The target was L antigen family member 3 from Chelicerata.

Target sequence: MDLSKQSGVVTESTLSACVRVPFPSEREAEIAYNSLRVDPEPKRSMCSKKMTLDACVLQVDFCAKEARQLRVALNSFFDLLLLATSTMDRFGPAA

Starting minibinder sequence: SNALKKKIEKLEKEIEKLEKEIEELQEELDEAEEELAEAEAAATKRRKSMAIKRKIERLELKLIELEPRKVILQLQLRWAKRAAQ

Here is the predicted structure of the unmutated complex.
């Protein structure tokens, strides 16, 4: 996992993390992707998040100015991911 | 099935190792935050406070690396157990 990009830019540096979650199937990855991408986090975004789907792999790119902000965003995302996947495991994917 | 049992055992071992590592880093972070609060309350010198803040940032960056790995392994473990049923 890459926690930051190149340093060496004279402007404000941002911290970044790229998370890749491999799912057992493309369908499960797609369901998680669609469920998680519609979460409307209003206004108070301290961290930008970009979610992409690559077959069975859900990739999420995070950027924040401070490590604490990045860590909070990652933890929040994983809490939601664990909930969504637990829901799919218990009740099956939505048809 | 034997390959799947081996995979499950490997994942459990790796998760346990990461949990210990994360716990140790969190304890170090808690100690550094206490030290920062004490230094800011007692000292007027900015240099000591900035050094502690850099330490806190370094510890958080390590946790940013380890915490997602633990969660991903936990998911892989859950799915491996599901496949073994």
């Amino acid at each position: 996992m890459d926690l930051s990009k190149q340093s060496g830019v004279v402007t404000e540096s941002t911290l970044s993390a790229c998370v890749r979650v491999p799912f057992p199937s493309e369908r499960e990855a797609e369901i998680a992707y669609n469920s998680l991408r519609v979460d409307p986090e209003p206004k108070r975004s301290m961290c930008s998040k970009k979610m992409t789907l690559d077959a069975c792999v859900l990739q999420v790119d995070f950027c924040a100015k401070e490590a604490r902000q990045l860590r909070v965003a990652l933890n929040s995302f994983f809490d939601l991911l664990l909930l969504a996947t637990s829901t799919m495991d218990r009740f099956g994917p939505a048809a | 099935s034997n390959a799947l049992k081996k995979k499950i055992e490997k994942l459990e071992k790796e998760i346990e190792k990461l949990e210990k590592e994360i716990e140790e880093l969190q304890e170090e972070l808690d100690e550094a935050e206490e030290e920062l609060a004490e230094a800011e309350a007692a000292a007027t010198k900015r240099r000591k406070s900035m050094a502690i803040k850099r330490k806190i940032e370094r510890l958080e960056l390590k946790l940013i690396e380890l915490e997602p790995r633990k969660v991903i392994l936990q998911l892989q473990l859950r799915w491996a157990k599901r496949a073994a049923q």

The structures and binding outcomes described here were all predicted by computation, not measured.

## Step 1: I64A, E65R, E67K

With I64A, E65R and E67K in its second helix, the binder was expected to bind about as well as the starting design, which remained the incumbent. Ile64 had touched the target's Ala67, Leu70, Arg71 and Leu74, whereas alanine reached only Arg71. Lys67 traded a salt bridge to target Arg71 for one to Asp79 and lay against Asn75 and Phe78, while Arg65 found target Leu3. These gains may have offset the lost packing.

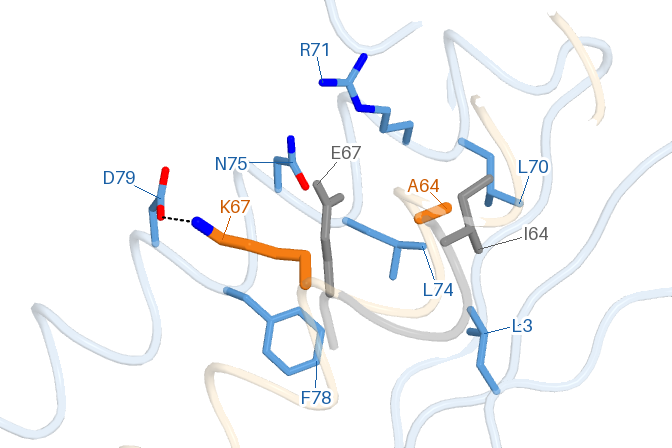
I64A and E67K, with old side chains in gray, new ones in orange, and target residues including Arg71, Leu74 and Asp79 in blue. Throughout, dashed lines are the polar contacts of just the one model drawn; some don't hold up in repeat predictions, and the text doesn't count them.

## Step 2: W79F

W79F, late in helix 2, left predicted binding essentially unchanged and was not kept. Phenylalanine preserved the tryptophan's contacts with target loop residues Phe23 and Pro24 but missed Thr85. A smaller aromatic ring apparently covered this nonpolar patch adequately.

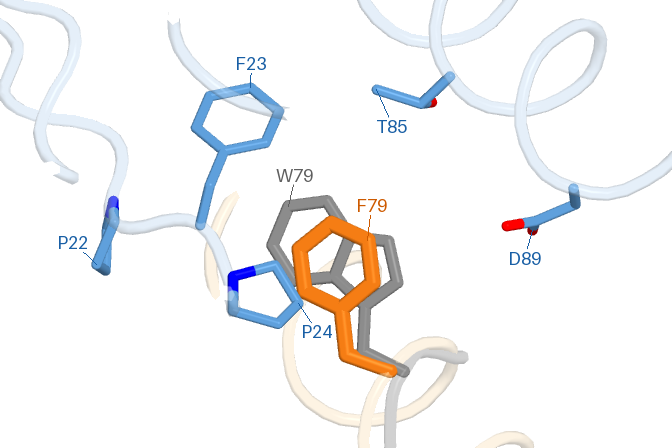
W79F beside target Phe23, Pro24 and Thr85.

## Step 3: E60D, L61A

The helix 2 pair E60D and L61A was expected to give a weaker binder. Asp60 formed salt bridges with target Arg68 and Arg71 but lacked glutamate's hydrogen bond to the Arg68 backbone. Ala61 only grazed target Ala67, where leucine had rested. The added charge pairs seemingly could not repay these losses, though neither mutation was tested alone.

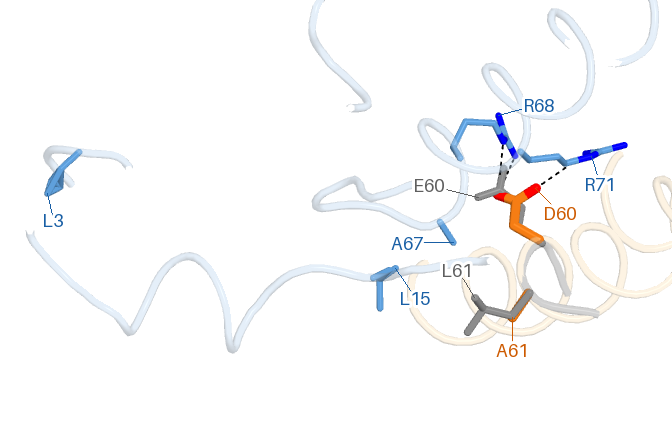
E60D and L61A near target Ala67, Arg68 and Arg71.

## Step 4: L29Q

A weaker binder was predicted for L29Q, in helix 1. Leucine had hardly reached target Arg71, and glutamine hydrogen-bonded to it. The binder's Gln26 lost its own bond to that arginine, and Glu60 exchanged its bond to the target Arg68 backbone for a salt bridge to Arg71. The new hydrogen bond may thus have displaced existing interactions more than it added to them.

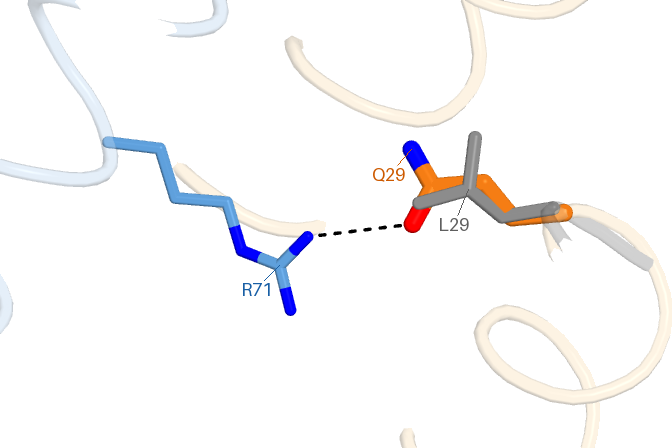
L29Q next to target Arg71.

## Step 5: I64V, E65I, W79L

Together, I64V, E65I and W79L were expected to weaken binding. Val64 lost target Ala67, and Leu79 held only target Pro24, giving up Phe23 and Thr85. Position 65 had no lasting contact before or after. Thinner packing at two sites was a plausible cause, but their shares could not be separated.

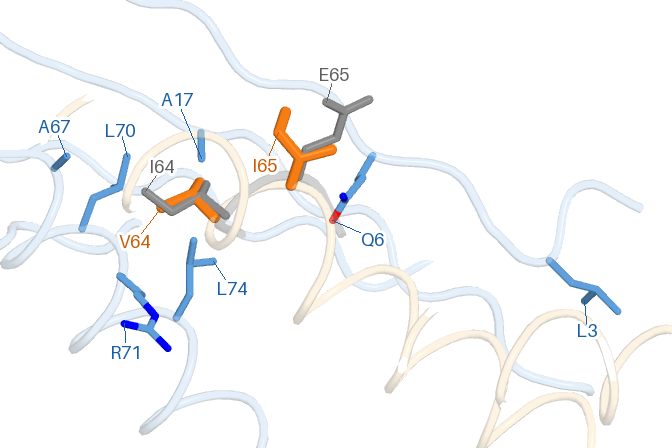
I64V and E65I with target Ala67, Leu70, Arg71 and Leu74.

## Step 6: E65L, P68T

The design carrying E65L and P68T was expected to be a stronger binder and became the incumbent. Pro68 had sat against target Leu74 and Phe78, whereas threonine met Val19 and Phe78. Leu65 made no persistent contact. Elsewhere, the binder's Glu60 gained a salt bridge to target Arg71 and Arg78 a hydrogen bond to the target Leu82 backbone, although some other contacts lapsed. Proline lacks the amide hydrogen that helices use for bonding, so its removal may have steadied helix 2, but Leu65 could also have contributed.

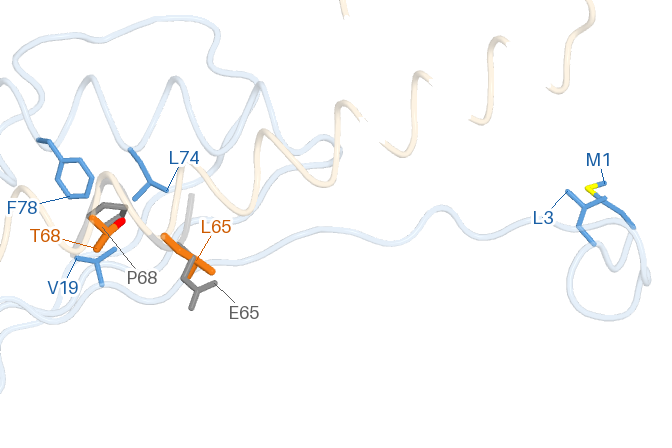
P68T and E65L near target Val19, Leu74 and Phe78.

## Step 7: I64V, T68R

I64V with T68R was expected to make a much weaker binder than the new incumbent. Val64 lost target Leu70, and the new arginine left target Val19 to hydrogen-bond with Asn75, still touching Phe78. The binder shifted on the target, suggesting that a long, charged side chain fitted poorly at this largely nonpolar site, the smaller Val64 perhaps adding to the problem.

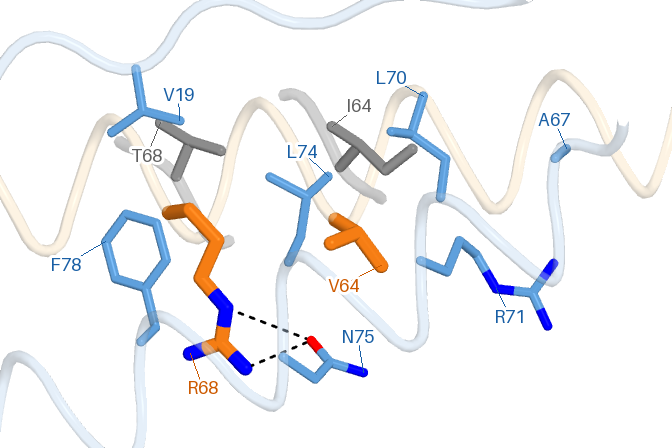
I64V and T68R among target Val19, Leu70, Asn75 and Phe78.

## Step 8: V71N

Predicted binding barely moved with V71N, in helix 2, and the incumbent stayed. Valine had contacted target Phe78 and Leu82, while asparagine kept only Phe78. The binder's Ile72 also picked up Phe78, which may have helped the site tolerate a polar residue.

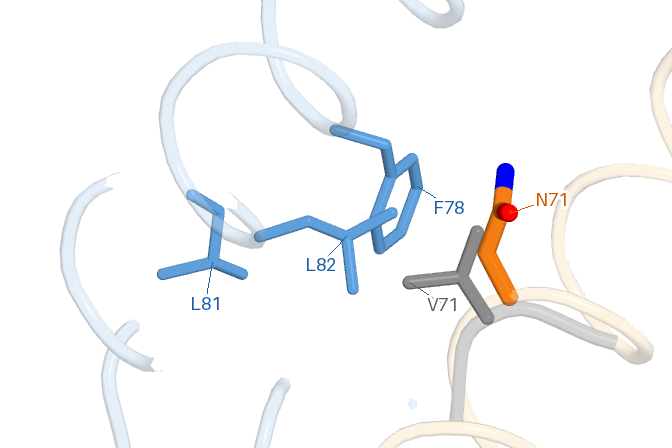
V71N facing target Phe78, Leu81 and Leu82.

## Step 9: E67A, L75E

A much weaker binder was expected from E67A and L75E, both in helix 2. Ala67 could not form the salt bridge to target Arg71. Leu75 had nestled against target Leu81, Leu82 and Thr85, but glutamate kept only Thr85, hydrogen-bonding to it. The binder's Arg82 also lost its salt bridge to target Asp89. Placing a charge beside two leucines was probably costly, as the broken salt bridges may also have been.

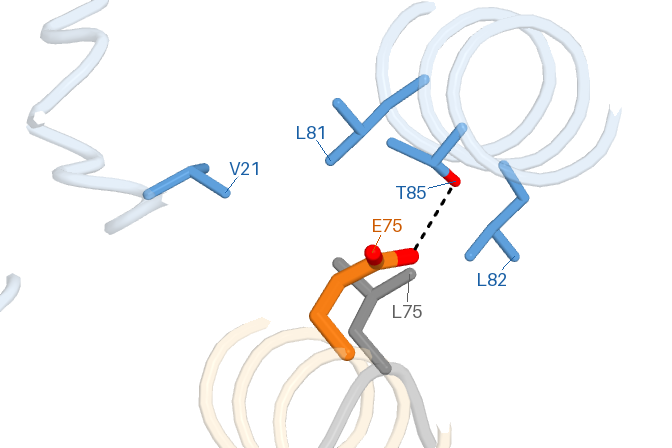
L75E beside target Leu81, Leu82 and Thr85.

## Step 10: Q26K, E60Q, I72L

Q26K, E60Q and I72L yielded what was expected to be a stronger binder, and all three were carried forward. Gln60 replaced a salt bridge to target Arg71 with a hydrogen bond, and Leu72 touched target Val21 as isoleucine had. In helix 1, Lys26 gave up a hydrogen bond to target Arg71 and put a positive charge near it, which is normally unfavorable. These contacts did not explain the gain.

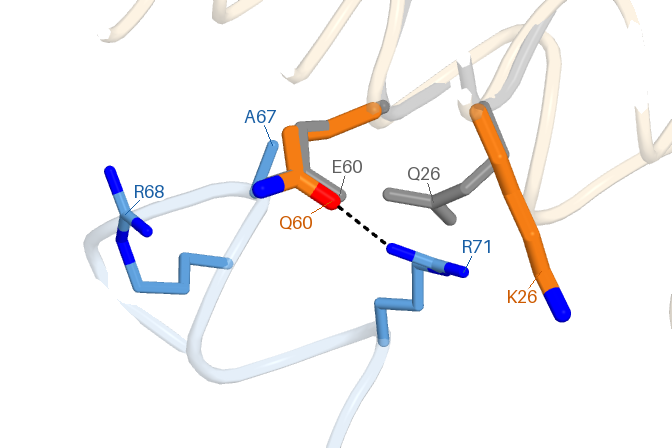
E60Q and Q26K around target Ala67, Arg68 and Arg71.

## Step 11: L75P

On its own, L75P was expected to produce a weaker binder. Proline retained target Leu82 and Thr85 but lost Leu81, and the binder's Arg78 no longer bonded to the target Leu82 backbone. Proline probably both offered less nonpolar surface and distorted the helix.

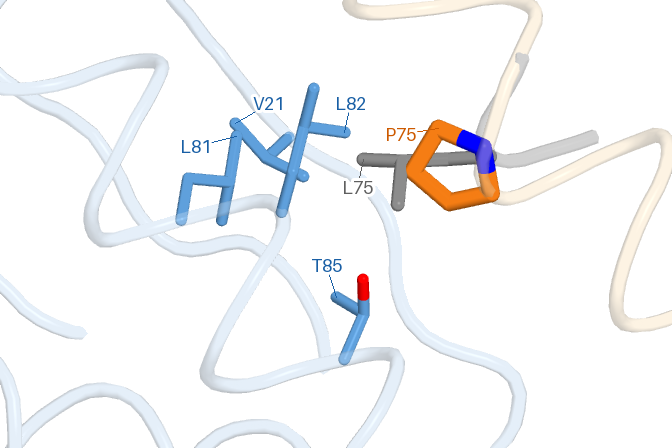
L75P with target Val21, Leu81, Leu82 and Thr85.

## Step 12: Q60H

The Q60H variant was expected to bind much like the incumbent and was set aside. Histidine stayed against target Ala67 and Arg68 without glutamine's hydrogen bond to Arg71, implying that this bond contributed little.

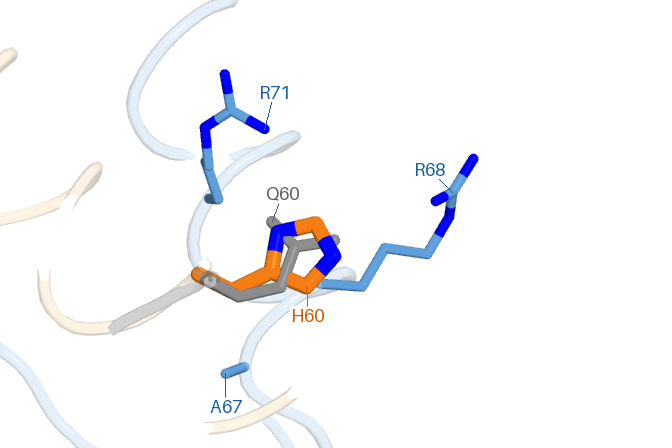
Q60H near target Ala67, Arg68 and Arg71.

## Step 13: K26Y, I64Y

Introducing K26Y and I64Y was predicted to weaken binding greatly. Tyr26 removed the charge repulsion and hydrogen-bonded to target Arg71 and Asn75, but the binder's Glu67 lost its interactions with both. Tyr64 kept target Leu74 yet abandoned Leu70 and Arg71, reaching the backbone of Ser7 and Cys18 instead. The bulky rings may have won new hydrogen bonds at the expense of more useful contacts.

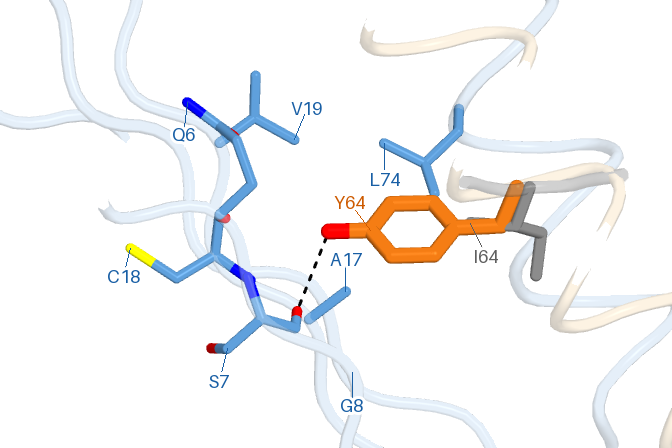
I64Y among target Ser7, Ala17, Cys18 and Leu74.

## Step 14: V71F

Neither a stronger nor a weaker binder was expected from V71F, so valine stayed. The ring added target Leu81 to the existing Phe78 and Leu82 contacts, while the binder's Leu75 lost target Leu81 and Thr85. Packing appeared to have been redistributed between neighbors with no net benefit.

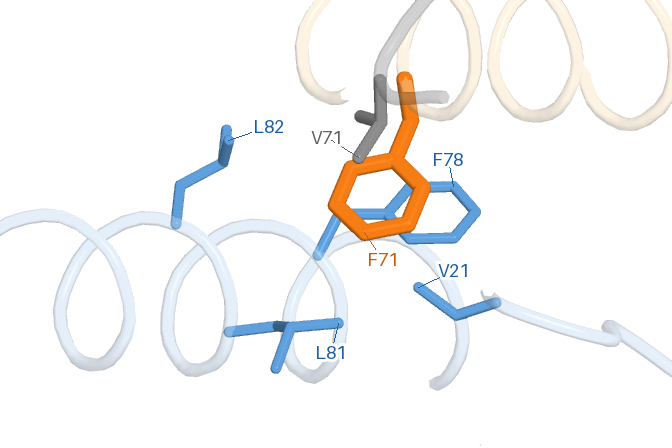
V71F facing target Phe78, Leu81 and Leu82.

## Step 15: Q60Y, L72I, R78N

The combination of Q60Y, L72I and R78N was expected to be a weaker binder. Tyr60 leaned on target Arg71 instead of hydrogen-bonding to it, and Ile72 still met target Val21. Arg78 had engaged the target's Leu82, Thr85, Ser86 and Asp89, none of which the shorter asparagine held. That loss was the likeliest cause, although it was not isolated.

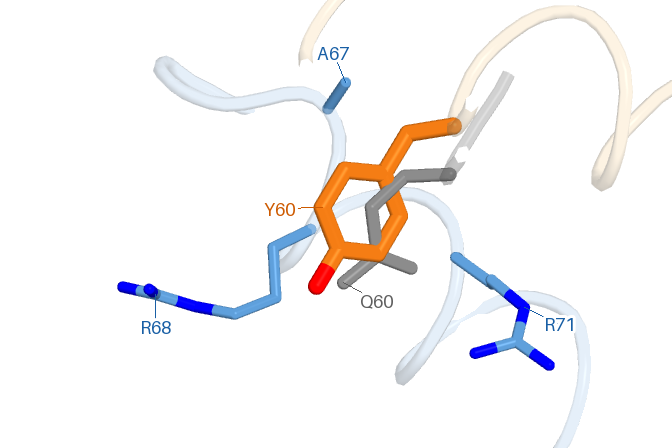
Q60Y beside target Ala67, Arg68 and Arg71.

## Step 16: A43G

A43G, in the binder's loop, was expected to give a much stronger binder, and this design became the incumbent. Neither alanine nor glycine made a stable contact with the target, so the interface offered no explanation. Glycine allows backbone angles that alanine disfavors and might have eased the turn between the helices.

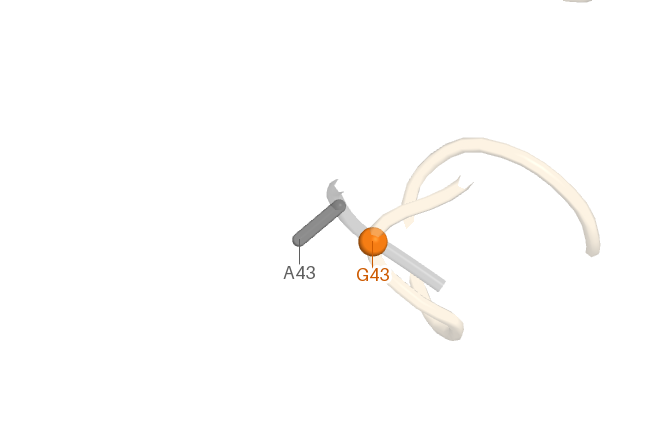
A43G, with no target residue near enough to be drawn.

## Step 17: K26R, I64L, L75M

With K26R, I64L and L75M, the design was expected to be a far weaker binder. Arg26 had no sustained target contact, where lysine had lain near Arg71. Leu64 exchanged target Leu70 for Asn75, and Met75 lost target Leu81. The binder settled in a different position, its Gln60 leaving target Ala67 and Arg68. Since positions 64 and 75 both stayed hydrophobic, side-chain shape may have mattered, but no single mutation could be blamed.

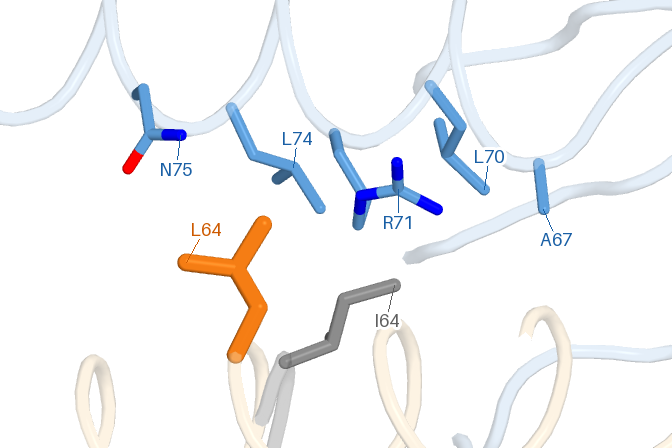
I64L among target Leu70, Arg71, Leu74 and Asn75.

## The resulting design

The best design came from step 16 and carried Q26K, A43G, E60Q, E65L, P68T and I72L. It was expected to be a much stronger binder than the starting design.

Final sequence: SNALKKKIEKLEKEIEKLEKEIEELKEELDEAEEELAEAEAAGTKRRKSMAIKRKIERLQLKLILLETRKVLLQLQLRWAKRAAQ

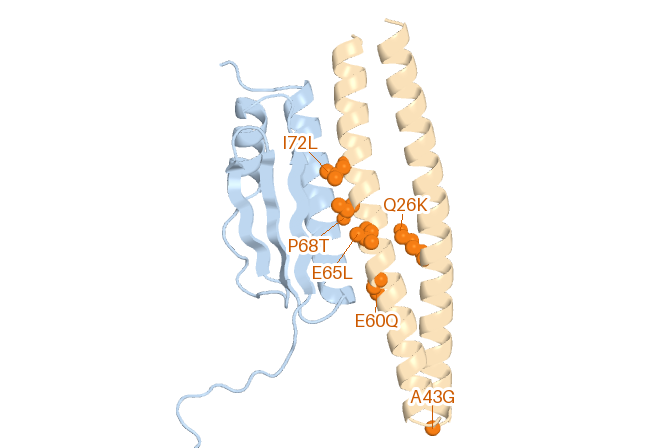
The whole final complex, with the target in pale blue, the binder in pale orange, and side chains that differ from the start as orange spheres.

## What the target wanted from a binder

The predictions favored a mostly nonpolar stripe along binder helix 2: Ile64 against target Leu70, Arg71 and Leu74, a compact Thr68 against Val19 and Phe78, an aliphatic residue at 72 against Val21, and Leu75 against Leu81, Leu82 and Thr85. Either tryptophan or phenylalanine at 79 served to cover target Phe23 and Pro24. Charged residues bordered this stripe, with binder Glu67 pairing with target Arg71, Arg78 with Asp89, and Arg82 with Glu28 and Asp89. Binder position 71 accepted valine, asparagine or phenylalanine, and position 60 glutamine or histidine. Away from the interface, glycine was strongly preferred to alanine at loop position 43.

The predictions disfavored proline at binder position 75 and glutamine at 29. On the less direct evidence of combined mutations, they also argued against glutamate or methionine at 75, arginine at 68, asparagine at 78, leucine at 79, and shortening 60 and 61 together. No design that replaced Ile64 improved predicted binding, and only the one with alanine, accompanied by new contacts nearby, held level. Extra hydrogen bonds or salt bridges were generally not favored when they came at the cost of established packing or polar contacts.